Q: What is the target, and how does the starting design sit on it?

A: The target is ribosomal protein S18-alanine N-acetyltransferase from Sphingomonadaceae.

Target sequence: MTIIASRDEPATSAARRDLDAVMAIMDGAFDPRFGEGWSRAQCRGMLGDTNSWIIVDRQDDRPVGFALSRMIVDEAELLLIAVQPEYRGKGIGRNMLKEVARTARARGAARLHLEVRDGNAAADLYSAIGFEQIGRRKNYYSGRDGEHFDAITLALQLDAPAEQ

The starting binder, a 64-residue minibinder: PPPDPPGVYHFAAILTRKVERRGRDPAVRREVREYFEFQYRFFKKEGNPEAVALFRRFLRRLER

The two are predicted to dock like this:
Amino acid sequence: MTIIASRDEPATSAARRDLDAVMAIMDGAFDPRFGEGWSRAQCRGMLGDTNSWIIVDRQDDRPVGFALSRMIVDEAELLLIAVQPEYRGKGIGRNMLKEVARTARARGAARLHLEVRDGNAAADLYSAIGFEQIGRRKNYYSGRDGEHFDAITLALQLDAPAEQ
Amino acid sequence: PPPDPPGVYHFAAILTRKVERRGRDPAVRREVREYFEFQYRFFKKEGNPEAVALFRRFLRRLER
Repeated sequence: MTIIASRDEPATSAARRDLDAVMAIMDGAFDPRFGEGWSRAQCRGMLGDTNSWIIVDRQDDRPVGFALSRMIVDEAELLLIAVQPEYRGKGIGRNMLKEVARTARARGAARLHLEVRDGNAAADLYSAIGFEQIGRRKNYYSGRDGEHFDAITLALQLDAPAEQ
Repeated sequence: PPPDPPGVYHFAAILTRKVERRGRDPAVRREVREYFEFQYRFFKKEGNPEAVALFRRFLRRLER
């Protein structure tokens, strides 16, 4: 029997489509003043990692947001999450974050970690979903003008029983 | 010096501690080592010598 999808074409095509979607969103979503976007090569390398996964949110077949995550052992990490500016305020980021958590739980993760710059407006979103602060590093991020910002590490417990 | 991304540092520290607490499980140690080796190569290619040194130290710690 000959495999119709020979030579990784379906997996390669899906990875190429995801990479193209990520790069389209990346160019519009991150403020260049903070230098937080990833290059195409960085994203391609991470998407090829079997410990990583991506969620792409699409509206009318147009990619409007993505979340890139990884899991090592039973610890998951949200690496990047972005929504196209014209689609913000519609709950897309919240829905993707919930999907990341659900996927991490289904893969057996005990926790989902993320990091934000102190003062990041998304902190209320993370708290509402159930993330809790587990660490802080002073003056960890550098801005373009010599500013320094603390980094806050947040974690969501995925295997804990429901709170009483 | 430019800092490592804090999530990468904290995540690496959490993984290292997990290996130390479960240091008799070769599969856990191997998986964390492979991740640290990936990060080492990534930052070496990107030209971030402080992150390279950081992950070299984490790799050495896994051998203890």

All structures and all verdicts on binding here are computed, not measured. The binder's first helix lays F11, I14 and L15 against the target strand around I72 and E75, while its K18 forms salt bridges with target D74 and E75. From the second helix, E31 hydrogen-bonds to the backbone of target V73, Y35 to target R70, and F42 rests on target Q42. Each round is compared with the reference, the best design so far.

Q: Would the binder bind better or worse after H10→Y/F11→L?

A: Neither, it should be similar, so the reference stays. In the first helix, Y10 adds target I134 to its contact with T153. The smaller L11 keeps target E75 and E77 but loses I72, A76 and H113. The changes may offset each other.

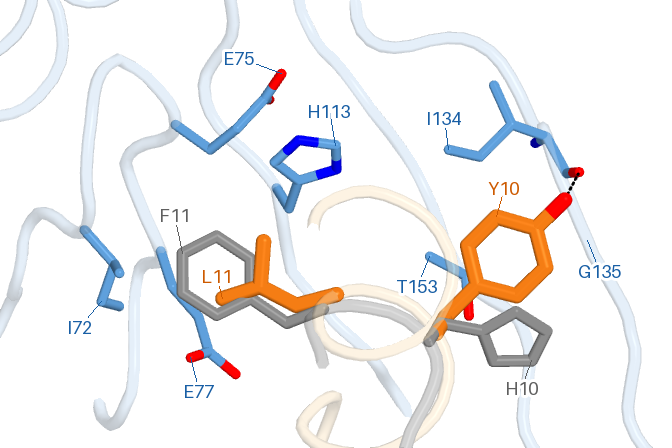
H10→Y/F11→L near target E75, E77, I134 and T153, with old side chains gray, new ones orange and target residues blue. Dashes in these pictures mark polar contacts in a single prediction; the text counts only contacts that most of the models share.

Q: Is G7→K/Y35→H likely to gain or lose affinity?

A: Likely to gain, and it becomes the reference. In the N-terminal loop, lysine reaches target Y141, where glycine had no side chain to offer. H35 still lies against target R70 and I72, while binder Q39 takes over hydrogen bonding to R70. Either substitution could be responsible.

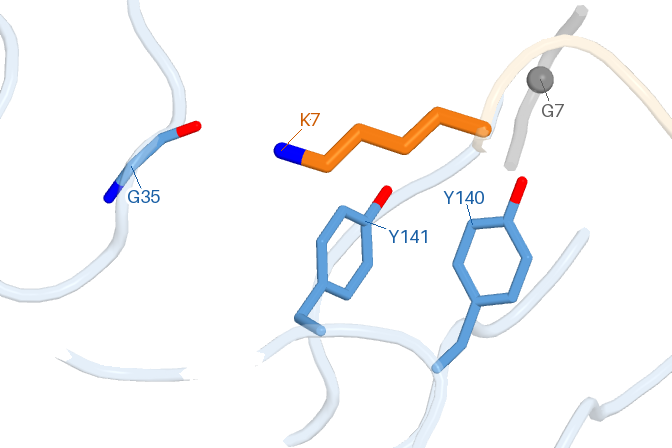
G7→K near target Y140 and Y141, with the old binder laid onto the new pose.

Q: Would you expect H10→Y/R22→Y to destabilise the complex?

A: Yes, it is likely destabilised. Y10 again reaches target I134, but replacing R22 in the first helix removes a salt bridge to target D74. Since Y10 appeared in a neutral pair earlier, the lost charge is the likelier cause.

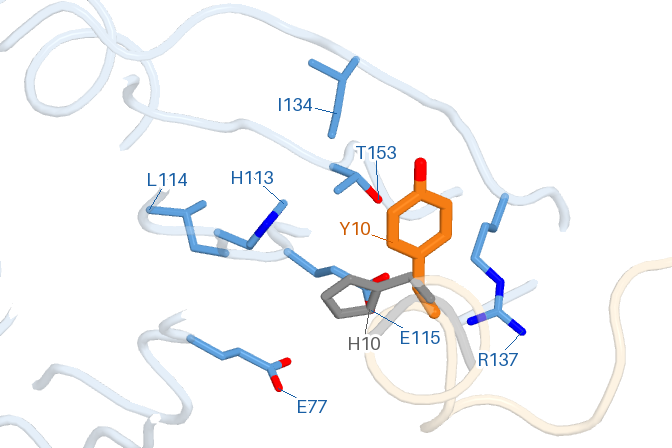
H10→Y near target I134 and T153.

Q: If the binder carried E31→Y/F42→R, would binding get stronger?

A: No, it is predicted to weaken greatly, and no reliable pose emerges. The pair removes the carboxylate that bonds to target V73 and the ring lying on target Q42, G45 and M46. Either loss could matter.

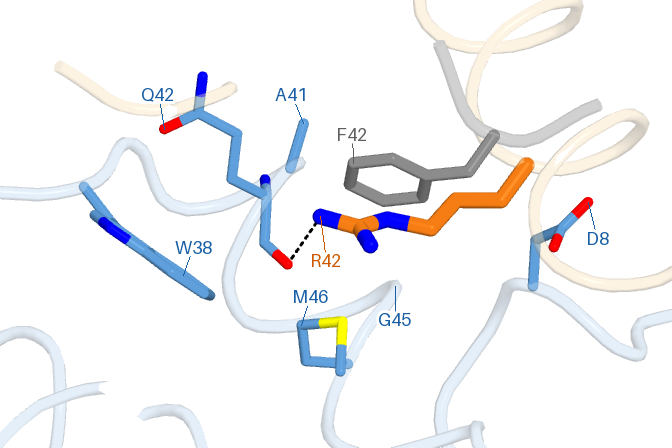
F42→R near target Q42, G45 and M46.

Q: Is P6→R/I14→K expected to keep, gain or lose binding?

A: Likely to lose a great deal. P6 only grazed target Y140, whereas I14 lay against target E75 and H113. Lysine may suit that packing poorly despite the nearby acid, but the placement is too uncertain to tell.

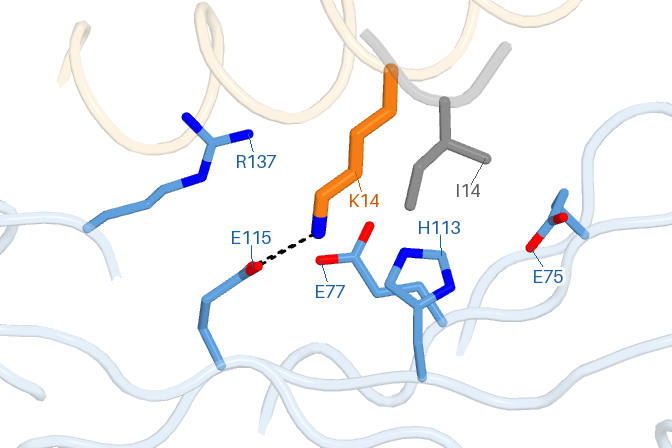
I14→K near target E75 and H113.

Q: Would H10→Q/E31→W strengthen the binder's grip?

A: No, the predicted grip is far weaker, with no trustworthy pose. H10 had touched target T153, and tryptophan cannot accept a hydrogen bond from target V73 as glutamate can. Suspicion falls on position 31 again, without proof.

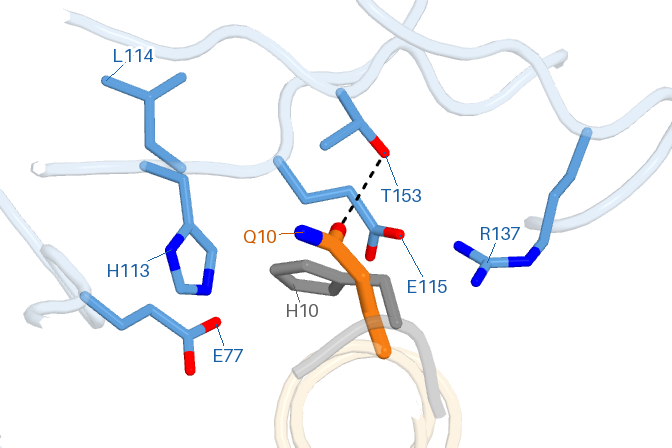
H10→Q near target H113 and T153.

Q: Better or worse after I14→L/F42→V?

A: Far worse, apparently, and the model cannot settle the binder in place. Both positions stay hydrophobic, so shape may matter: leucine branches differently beside target H113, and valine is probably too short to cover target M46.

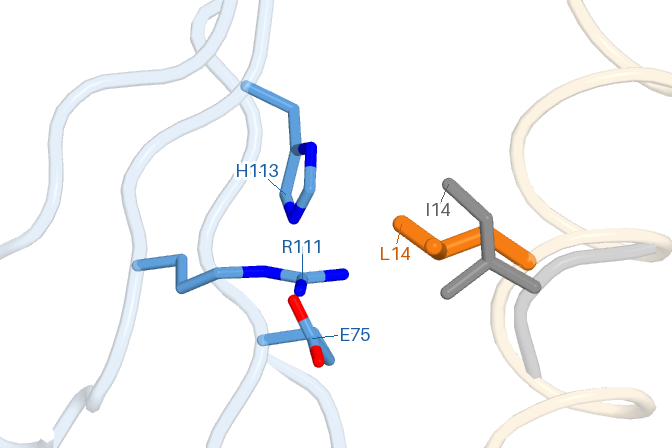
I14→L near target E75, R111 and H113.

Q: Is K7→R/I14→V likely to gain or lose affinity?

A: Likely to gain, and both are carried forward. V14 keeps isoleucine's beta branching and its contacts with target E75 and H113. R7 only brushes target Y141 and nearby acids. Binder H10 gains a hydrogen bond to target H113, and binder F38 reaches target M46, so the benefit may be indirect.

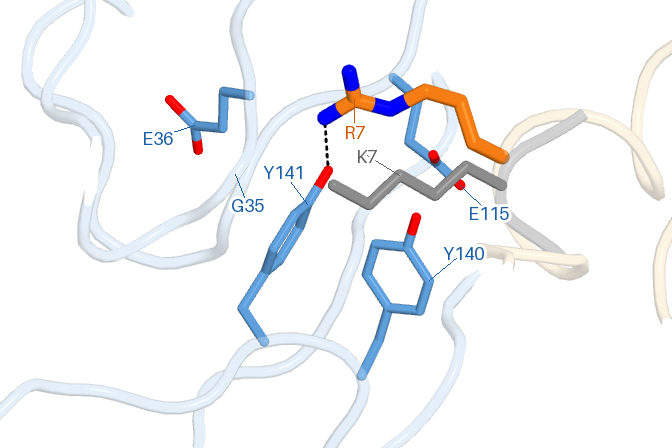
K7→R near target E36, E115, Y140 and Y141.

Q: Would you expect F11→H/R22→H/E31→I to destabilise the complex?

A: Yes, severely, with no dependable pose predicted. This alters the ring spanning target I72 to H113, the salt bridge to target D74 and the hydrogen bond to target V73. Their shares cannot be separated.

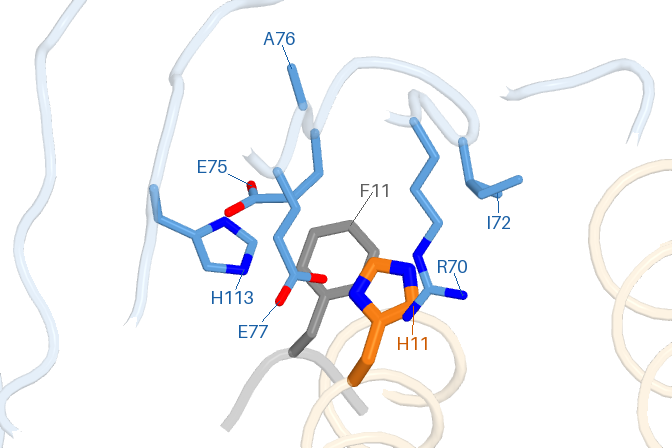
F11→H near target I72, E75, E77 and H113.

Q: With P3→F/E46→F, would binding get stronger?

A: Yes, it is predicted to, and this is the new reference. Loop position 3 had no stable contact, and its ring now meets target W38 and M46. In the second helix, F46 adds target A41 to Q42. Burying more nonpolar surface plausibly helps.

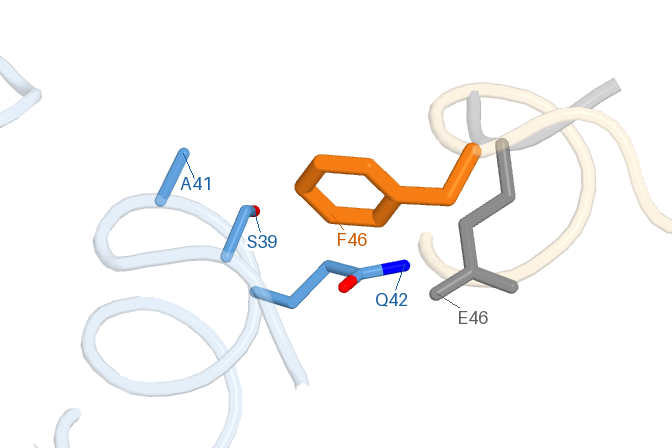
E46→F near target S39, A41 and Q42.

Q: Should P6→N/V28→F keep, gain or lose binding?

A: Likely to lose heavily. N6 slips back from target Y140. F28 touches target V73 as valine did, but binder E31 loses its hydrogen bond there, perhaps displaced by the larger ring.

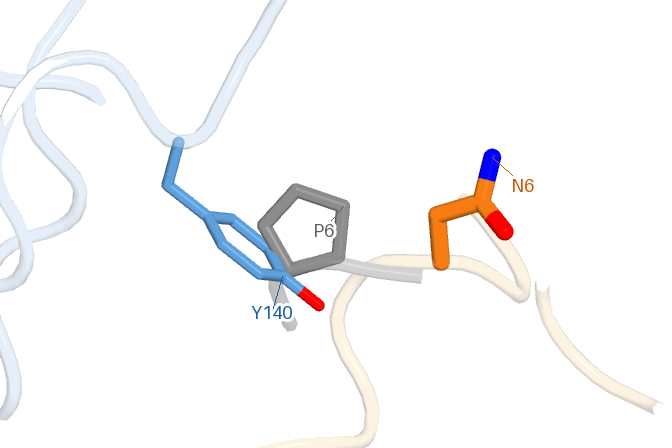
P6→N near target Y140, with the old binder laid onto the new pose.

Q: Would P2→G/P6→K strengthen the grip?

A: No, predicted binding stays roughly level, and the reference stands. G2 gives up most of proline's packing on target W38 and L80. K6 keeps target Y140 and adds a backbone hydrogen bond to it, possibly compensating.

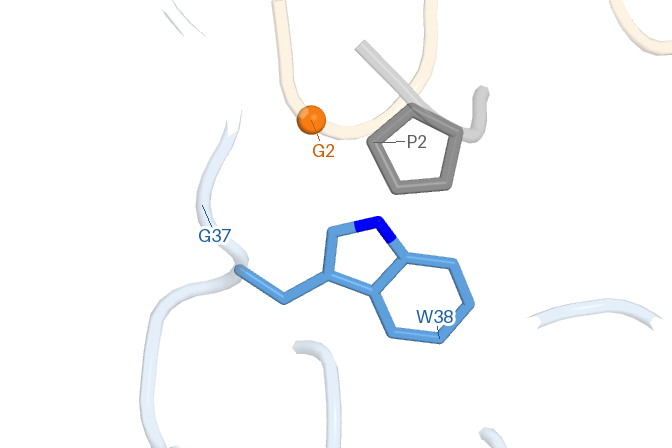
P2→G near target G37 and W38, with the old binder laid onto the new pose.

Q: Better or worse after F3→W/F38→N?

A: Neither, it should be similar, so neither is kept. W3 moves from target W38 and M46 to M26, while binder N38 loses the old ring's contacts with target M46 and D49. The contacts don't show why this costs so little.

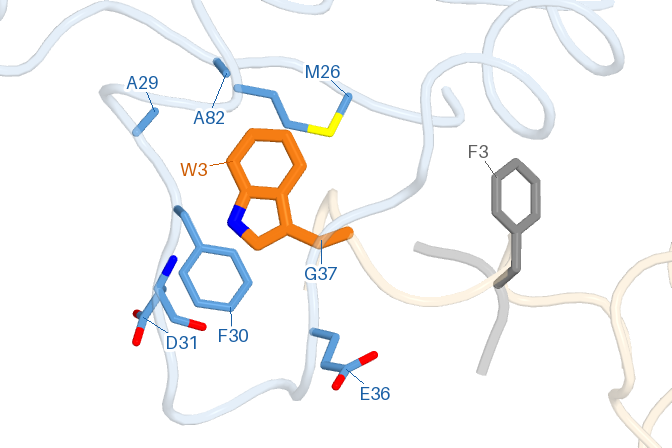
F3→W near target M26 and F30, with the old binder laid onto the new pose.

Q: Is P1→S/L15→M likely to gain or lose affinity?

A: Likely to lose a lot. Position 1 hardly touches the target either way, and M15 meets target I72 and E75 as leucine did. Binder H10 loses its bond to target H113, but the contacts hardly explain so large a drop.

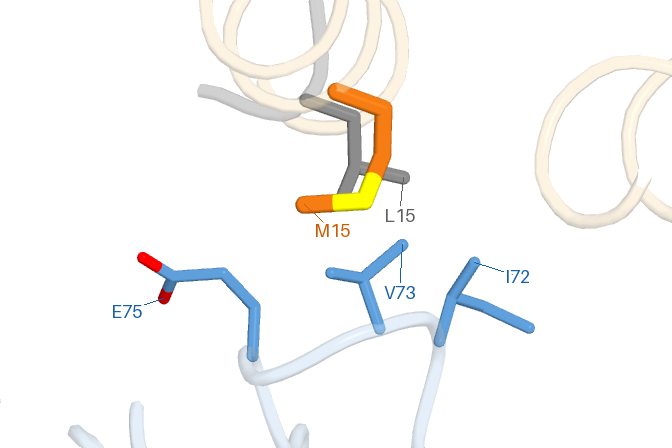
L15→M near target I72, V73 and E75.

Q: Would you expect F11→W/F38→H to destabilise the complex?

A: Yes, it is likely destabilised. W11 leaves target I72 and the E75 to E77 stretch for R111 and I134, and binder H10 and V14 lose target H113, suggesting the ring is too big. Binder H38 trades packing on target M46 for hydrogen bonds to the backbone of G45 and D49.

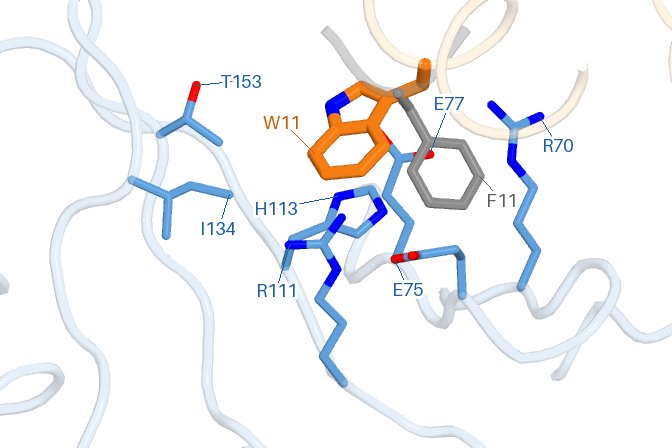
F11→W near target E75, R111, H113 and I134.

Q: With D4→S/E31→F, would binding get stronger?

A: No, it is predicted to weaken. In the loop, S4 swaps target Y141 for a hydrogen bond to Y140. F31 still touches target V73 but cannot bond to its backbone, which fits the other losses involving this position.

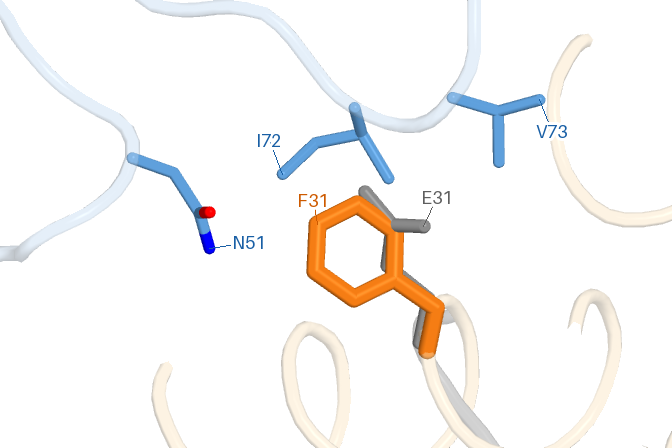
E31→F near target N51, I72 and V73.

Q: Should V8→N/Q39→M/F46→K keep, gain or lose binding?

A: Likely to gain, making it the reference. Loop position 8 had no lasting contact, and asparagine now hydrogen-bonds to target E77 and T153. M39 gives up glutamine's bond to target R70, and K46 lies along target W38 and Q42. The pose shifts, bringing binder F3 onto target F30 and binder P5 onto target W38, so no single substitution earns the credit.

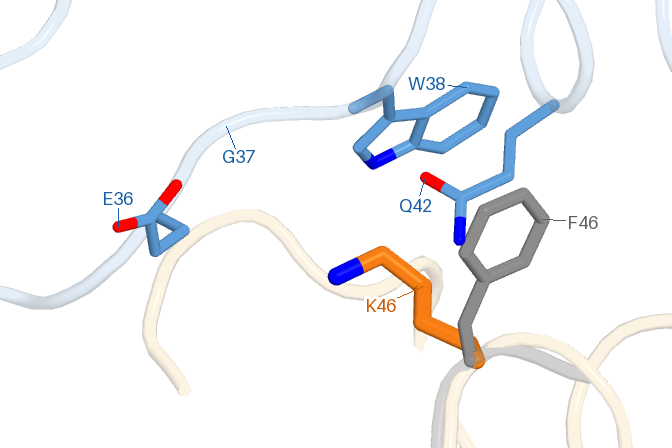
F46→K near target W38 and Q42, with the old binder laid onto the new pose.

Q: Which design is best overall?

A: That one, with a confidently modelled interface and far better predicted binding than the start. It carries P3→F/G7→R/V8→N/I14→V/Y35→H/Q39→M/E46→K.

Final sequence: PPFDPPRNYHFAAVLTRKVERRGRDPAVRREVREHFEFMYRFFKKKGNPEAVALFRRFLRRLER

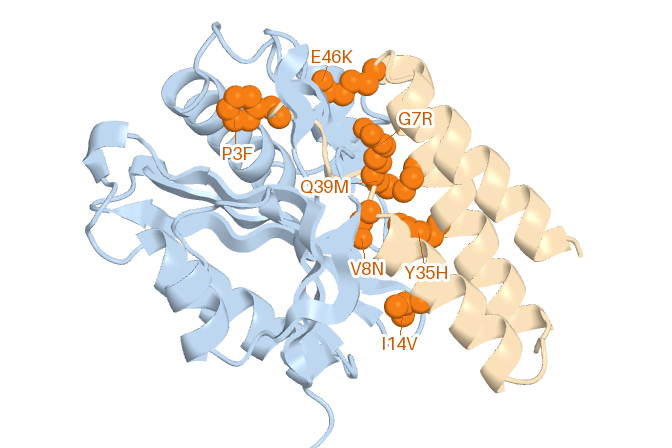
The whole final complex, with the target pale blue, the binder pale orange and side chains that differ from the start as orange spheres.

Q: What does this target want from a binder?

A: The predictions favor well-fitted hydrophobic residues against target I72, E75 and H113: phenylalanine at binder position 11, though leucine seems tolerated, a beta-branched residue at 14 and leucine at 15. Around them, they favor positive charges at 18 and 22 for target D74, glutamate at 31 for the backbone of target V73, and phenylalanine at 42 over target M46.

The binder's loop seems to offer room for gains, with an aromatic at 3, a long basic side chain at 7 near target Y140 and Y141, and a hydrogen-bonding residue at 8. The predictions argue against replacing binder E31 or F42, or adding bulk at 11 or 28. Substitutions always came in groups, so each preference is an inference.